Designing a minibinder against a PadR-family protein

The target was a transcription regulator PadR N-terminal domain-containing protein: MISADAIRGYIDLIVLSLLKRQPSYAYDLAKTITEVSDGEYTIKQTTLYTALKRLESAGLAASYAGVSDSGKSRTYYRLTSEGTAHLAAKVSEWEDTKTLIDRFAKGAH

The starting design was an 81-residue minibinder: GISKKDKRNARKIRRLMREFVRVANKSEKEAIKITKKVKKLLKKVKNKEFREELLDDFLQVIKPALKKNPKLFYKLVKILD

Here is the predicted structure of the unmutated complex.
Amino acid sequence: MISADAIRGYIDLIVLSLLKRQPSYAYDLAKTITEVSDGEYTIKQTTLYTALKRLESAGLAASYAGVSDSGKSRTYYRLTSEGTAHLAAKVSEWEDTKTLIDRFAKGAH
Amino acid sequence: GISKKDKRNARKIRRLMREFVRVANKSEKEAIKITKKVKKLLKKVKNKEFREELLDDFLQVIKPALKKNPKLFYKLVKILD
Repeated sequence: MISADAIRGYIDLIVLSLLKRQPSYAYDLAKTITEVSDGEYTIKQTTLYTALKRLESAGLAASYAGVSDSGKSRTYYRLTSEGTAHLAAKVSEWEDTKTLIDRFAKGAH
Repeated sequence: GISKKDKRNARKIRRLMREFVRVANKSEKEAIKITKKVKKLLKKVKNKEFREELLDDFLQVIKPALKKNPKLFYKLVKILD
């Protein structure tokens, strides 16, 4: 089981990583998150809209008008160059954090 | 599948979306009222995928309508949460 508190600090990393794969709109991102996590993590679209607006305000993502495969008008988001750099830094930070915590968690069972 | 009841509730939601566009920049109270009505109707839509598509449709309406009023935007998103 995945703690909501544990994931909250990584929502930006998750969203930016998916935008690196391809530009997307919020509903598509929510579906992809559920799929990539094998249903272990389902994010609300409202949480995604808030996160996407924050990332756009910070210059890490940019929005544009697009048309989905179903023909509906959607707000798409794409990764900016600053967003790419931020993602790389957050991934490195996560890897360092994981390595540190693994040293303490090793053998704790 | 999408039931006749789900389609009826969707028509009501789409009507509210059009009303939202007309009033959102004129009355914060009306924008909040409409959003609460949309939330209630969304809860009645049984098909989960259809409900999420309708929610996305409404969020697509809210975002541009409140581009210059981010405080109200976040308040309305919270109501839909």

The site spanned helices and strands of the target. Binder helix 3 lay against target Tyr27, Gln45 and Tyr49 and reached a strand bearing Lys72, Arg74 and Thr75. Binder helix 4 rested on the target's helical residues Thr46, Thr50 and Lys53.

All structures and outcomes here reflect how a computer model saw the interface, and none was measured in a laboratory. Each variant was compared with its parent, the best design up to that point.

1. Mutating tyrosine 74 to arginine, in binder helix 4, ranked lower than the starting design. The aromatic ring had packed against target Thr50 and Lys53, whereas arginine found no lasting partner. Lost packing, perhaps with repulsion from that lysine, was the likely cost. Tyrosine stayed.

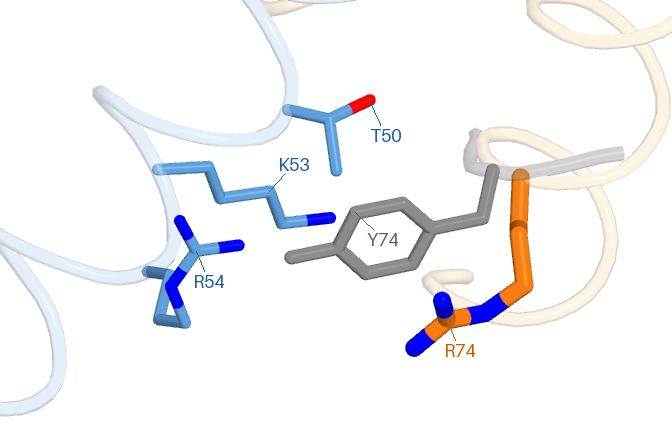
Binder tyrosine 74 to arginine beside target Thr50, Lys53 and Arg54, with the old side chain gray, the new one orange and target residues blue. Dashes in these pictures mark polar contacts in a single prediction; the discussion ignores those that don't recur across predictions.

2. Changing aspartate 56 to asparagine, in binder helix 3, was predicted to impair binding severely. The aspartate had packed against target Tyr27 and Arg74, hydrogen-bonded to Tyr49 and formed a salt bridge with Arg74. With asparagine, the binder could not be placed reliably. Since the two side chains are similar in size, the negative charge probably mattered.

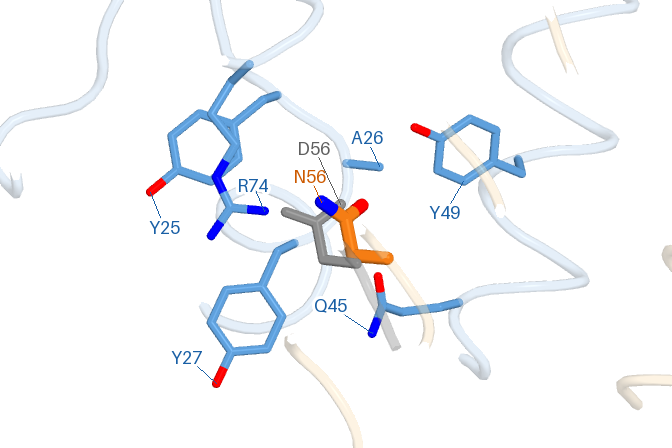
Binder aspartate 56 to asparagine, with target Tyr27, Tyr49 and Arg74.

3. Shortening glutamate 53 to aspartate, also in binder helix 3, left the ranking about the same. The position traded packing on target Tyr27 for salt bridges with Lys72 and Arg74, plus packing and a backbone hydrogen bond to Lys72. Binder Asp56 meanwhile lost its packing, which may have offset those gains. The parent was retained.

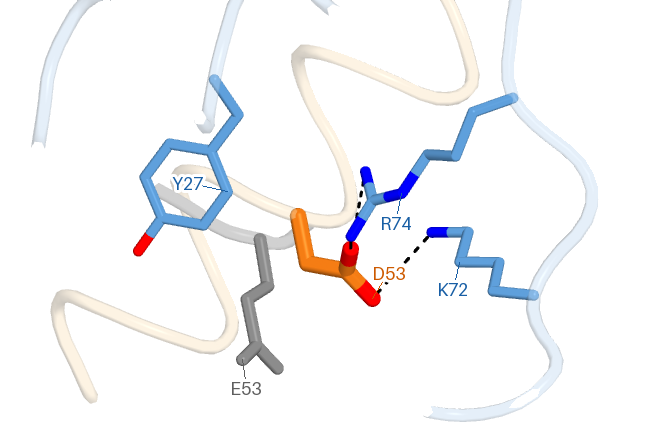
Binder glutamate 53 to aspartate, with target Tyr27, Lys72 and Arg74.

4. The variant taking binder aspartate 56 to phenylalanine ranked far lower. No dependable bound arrangement emerged. A phenyl ring can supply neither the salt bridge to target Arg74 nor the hydrogen bond to target Tyr49, and the nearby aromatic surface apparently offered no adequate substitute.

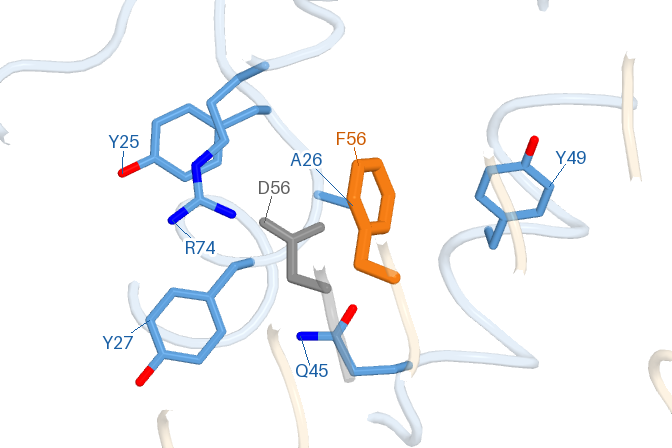
Binder aspartate 56 to phenylalanine, among target Tyr27, Gln45, Tyr49 and Arg74.

5. Mutating binder glutamate 53 to tyrosine made little difference to the ranking. The ring kept the packing against target Tyr27 and added packing and a hydrogen bond with target Lys72. These extra contacts brought no clear benefit, suggesting a tolerant position, and glutamate remained.

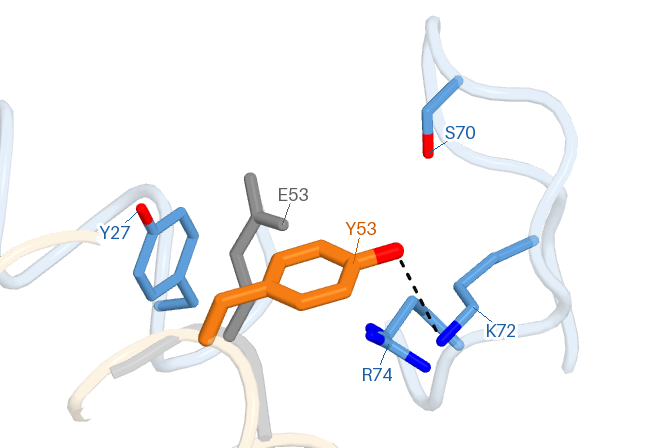
Binder glutamate 53 to tyrosine, near target Tyr27, Ser70, Lys72 and Arg74.

6. Changing binder aspartate 56 to histidine ranked far lower, and the binder's placement became uncertain. Histidine can form hydrogen bonds but, like asparagine and phenylalanine, lacks a negative charge. Together, these mutations pointed to a need for a carboxylate beside target Arg74.

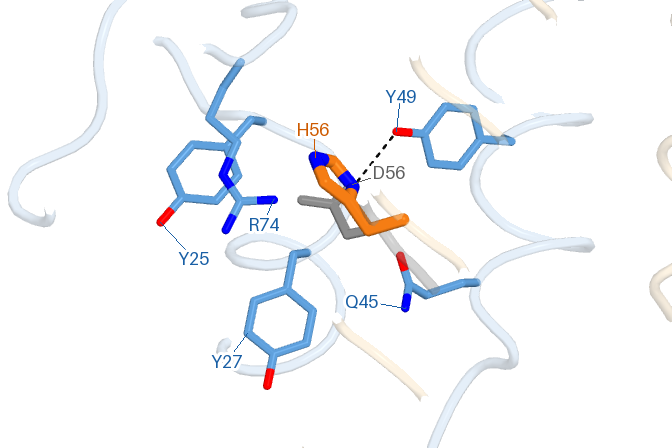
Binder aspartate 56 to histidine, with target Tyr27, Tyr49 and Arg74.

7. Mutating glutamine 60 to glutamate, in binder helix 3, was predicted to improve binding. Glutamate preserved the hydrogen bonds to target Tyr49 and Thr75, including one to the threonine's backbone, and extended its packing from target Arg74 to Thr75. A negative charge plausibly suited this basic strand, although it formed no salt bridge. This variant became the parent.

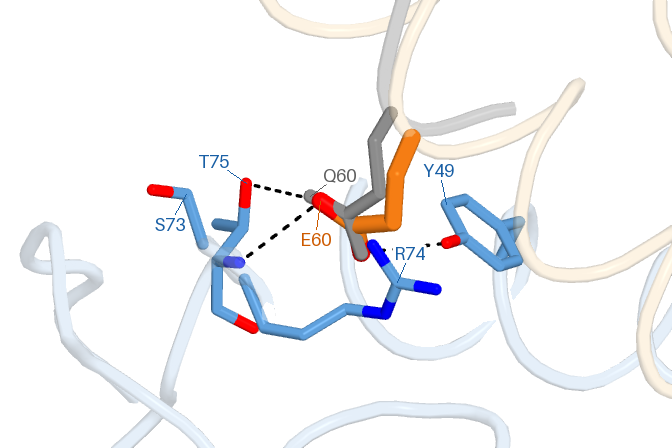
Binder glutamine 60 to glutamate, beside target Tyr49, Arg74 and Thr75.

8. Changing binder glutamate 60 to tryptophan ranked far below the new parent. The complex could no longer be modelled with confidence. The bulky ring probably could not fit against target Arg74 and Thr75 or reproduce the hydrogen bonds that glutamate accepted there.

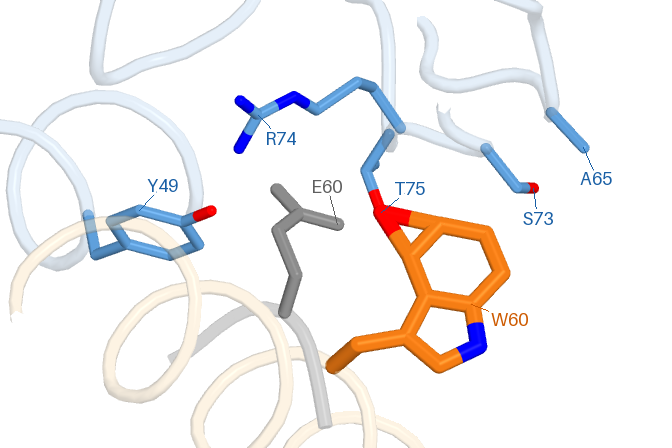
Binder glutamate 60 to tryptophan, with target Tyr49, Arg74 and Thr75.

9. With lysine 67 changed to arginine, in a binder loop, the ranking was essentially unchanged. Neither side chain held a consistent contact with the target, so exchanging one positive residue for another presumably altered little. Lysine was kept.

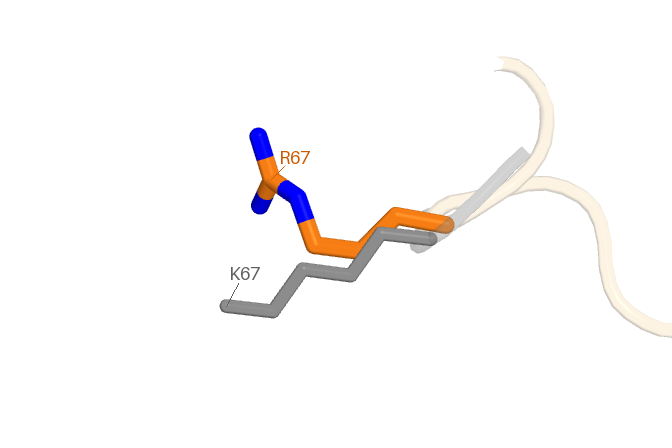
Binder lysine 67 to arginine, with no target residue close enough to draw.

10. Mutating leucine 55 to lysine, in binder helix 3, was predicted to impair binding. Leucine had packed against target Gln45, which lysine only grazed. A flexible, charged side chain seemed a poor replacement for that nonpolar contact, and the mutation was dropped.

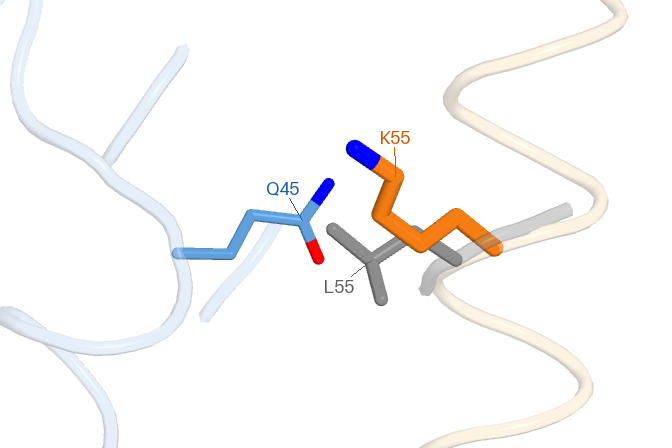
Binder leucine 55 to lysine, next to target Gln45.

11. Changing proline 64 to valine, in binder helix 3, ranked far higher. Proline had made no persistent target contact, and valine merely brushed target Thr75, while binder Leu59 gained packing on target Thr46. The contacts hardly explained so large an effect. Proline lacks the backbone NH used in helical hydrogen bonding, so its removal may have let the helix sit better. The new parent carried Glu60 and Val64.

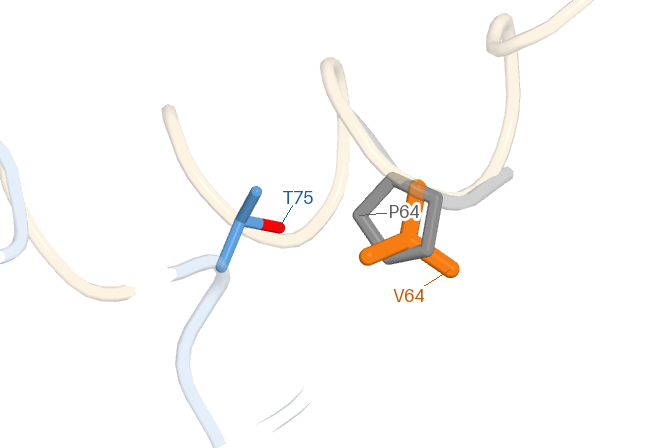
Binder proline 64 to valine, near target Thr75.

12. On this parent, mutating binder lysine 67 to arginine again ranked about level. Lysine now lightly touched target Lys53, and arginine made similarly faint contact with target Lys53 and Ser63. The position appeared peripheral, and the parent stood.

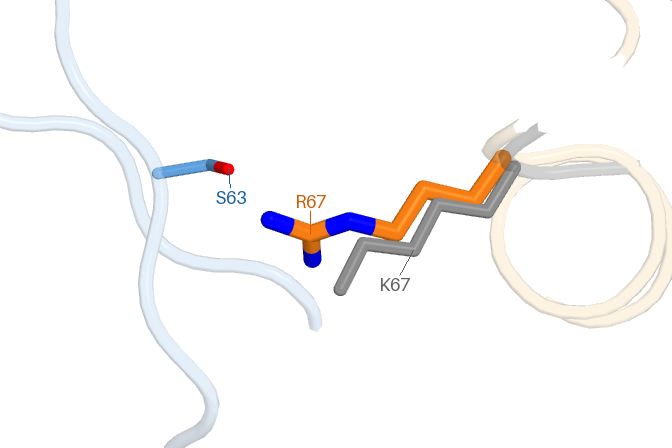
Binder lysine 67 to arginine, near target Ser63.

13. Trimming binder leucine 55 to valine had no clear effect on the ranking. Valine still packed against target Gln45, while binder Glu52 shifted a hydrogen bond from that residue to target Tyr27. Set beside the lysine variant, this suggested that nonpolar packing counted for more than exact size. Leucine stayed.

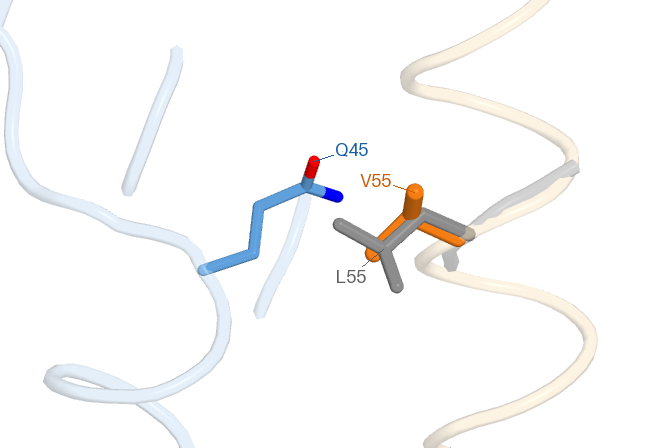
Binder leucine 55 to valine, next to target Gln45.

14. Enlarging binder valine 64 to isoleucine ranked about the same as the parent. Both residues only skimmed target Thr75. The tie fitted the idea that the earlier gain came from removing proline more than from a particular side-chain contact. Valine was retained.

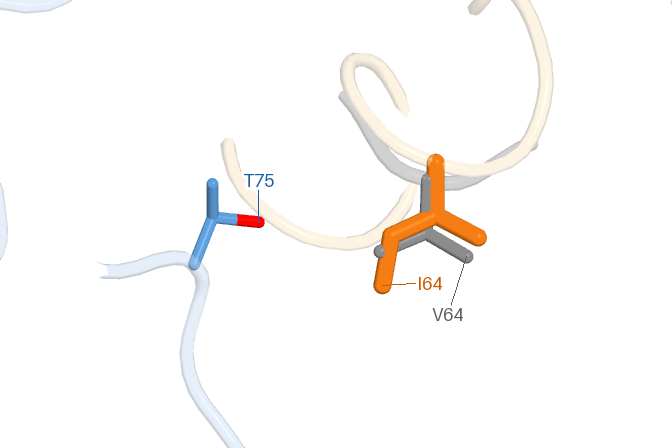
Binder valine 64 to isoleucine, near target Thr75.

15. Mutating lysine 63 to valine, in binder helix 3, ranked higher. Lysine had packed on target Tyr49, formed a salt bridge with target Glu56 and hydrogen-bonded to target Tyr77, but it also lay near the positive target Lys53. Valine gave up the polar contacts and packed against target Tyr49 and Thr75. Binder Asp56, Lys67 and Tyr74 gained hydrogen bonds, while binder Glu52 and Glu53 lost their packing on target Tyr27. Added packing and relief of repulsion may have outweighed the losses. Val63 joined the parent.

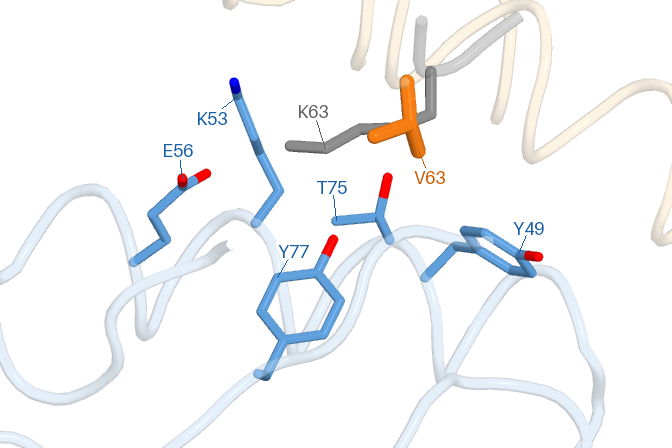
Binder lysine 63 to valine, among target Tyr49, Lys53, Glu56, Thr75 and Tyr77.

16. Changing binder glutamate 60 to isoleucine was predicted to impair binding. Isoleucine still rested on target Arg74 but lost the packing and hydrogen bonds with target Thr75. Binder Asp57 also lost its salt bridge to target Arg74. As with tryptophan, a hydrophobic side chain seemed unable to replace a hydrogen-bond acceptor here, so glutamate remained.

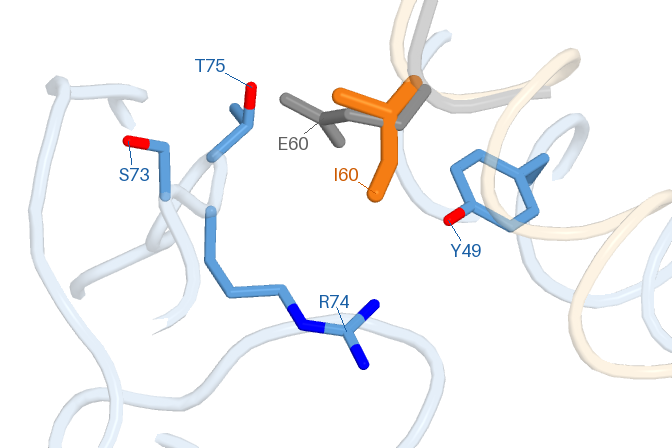
Binder glutamate 60 to isoleucine, with target Tyr49, Arg74 and Thr75.

The best design was variant 15, which combined glutamine 60 to glutamate, lysine 63 to valine and proline 64 to valine. It ranked far higher than the starting design, and its interface was predicted with confidence.

Its sequence was: GISKKDKRNARKIRRLMREFVRVANKSEKEAIKITKKVKKLLKKVKNKEFREELLDDFLEVIVVALKKNPKLFYKLVKILD

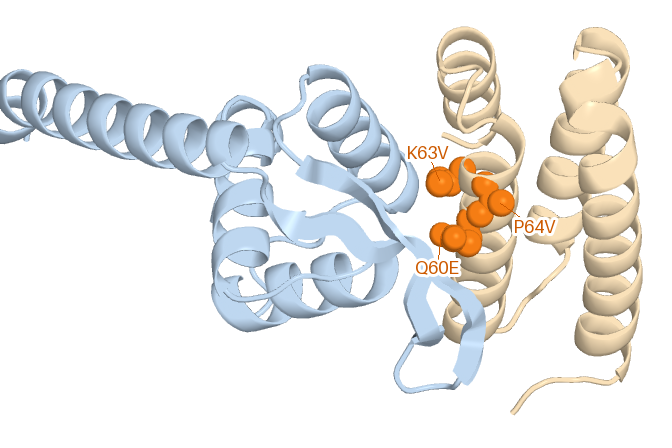
The whole final complex, with the target pale blue, the binder pale orange and the side chains that differ from the start as orange spheres.

The predictions favored a binder with an acidic helix face against the target strand bearing Lys72, Arg74 and Thr75. Binder Asp56, linking target Arg74 and Tyr49, tolerated none of the replacements tried, and binder Asp57 added salt bridges to the strand. Binder position 60 did best as glutamate, accepting hydrogen bonds from target Thr75.

Around these polar contacts, the predictions favored packing: leucine or valine at binder position 55 against target Gln45, valine at 63 against target Tyr49 and Thr75, and tyrosine at 74 against target Thr50 and Lys53. Binder Leu59, Phe73, Val77 and Asp81 also contacted the target but were never varied. Binder position 64 preferred valine or isoleucine to proline, while positions 53 and 67 were indifferent to the changes tried. The features to avoid in the binder, by these predictions, were a neutral residue at 56, a hydrophobic one at 60, a positive charge at 55, 63 or 74, and proline within the helix at 64.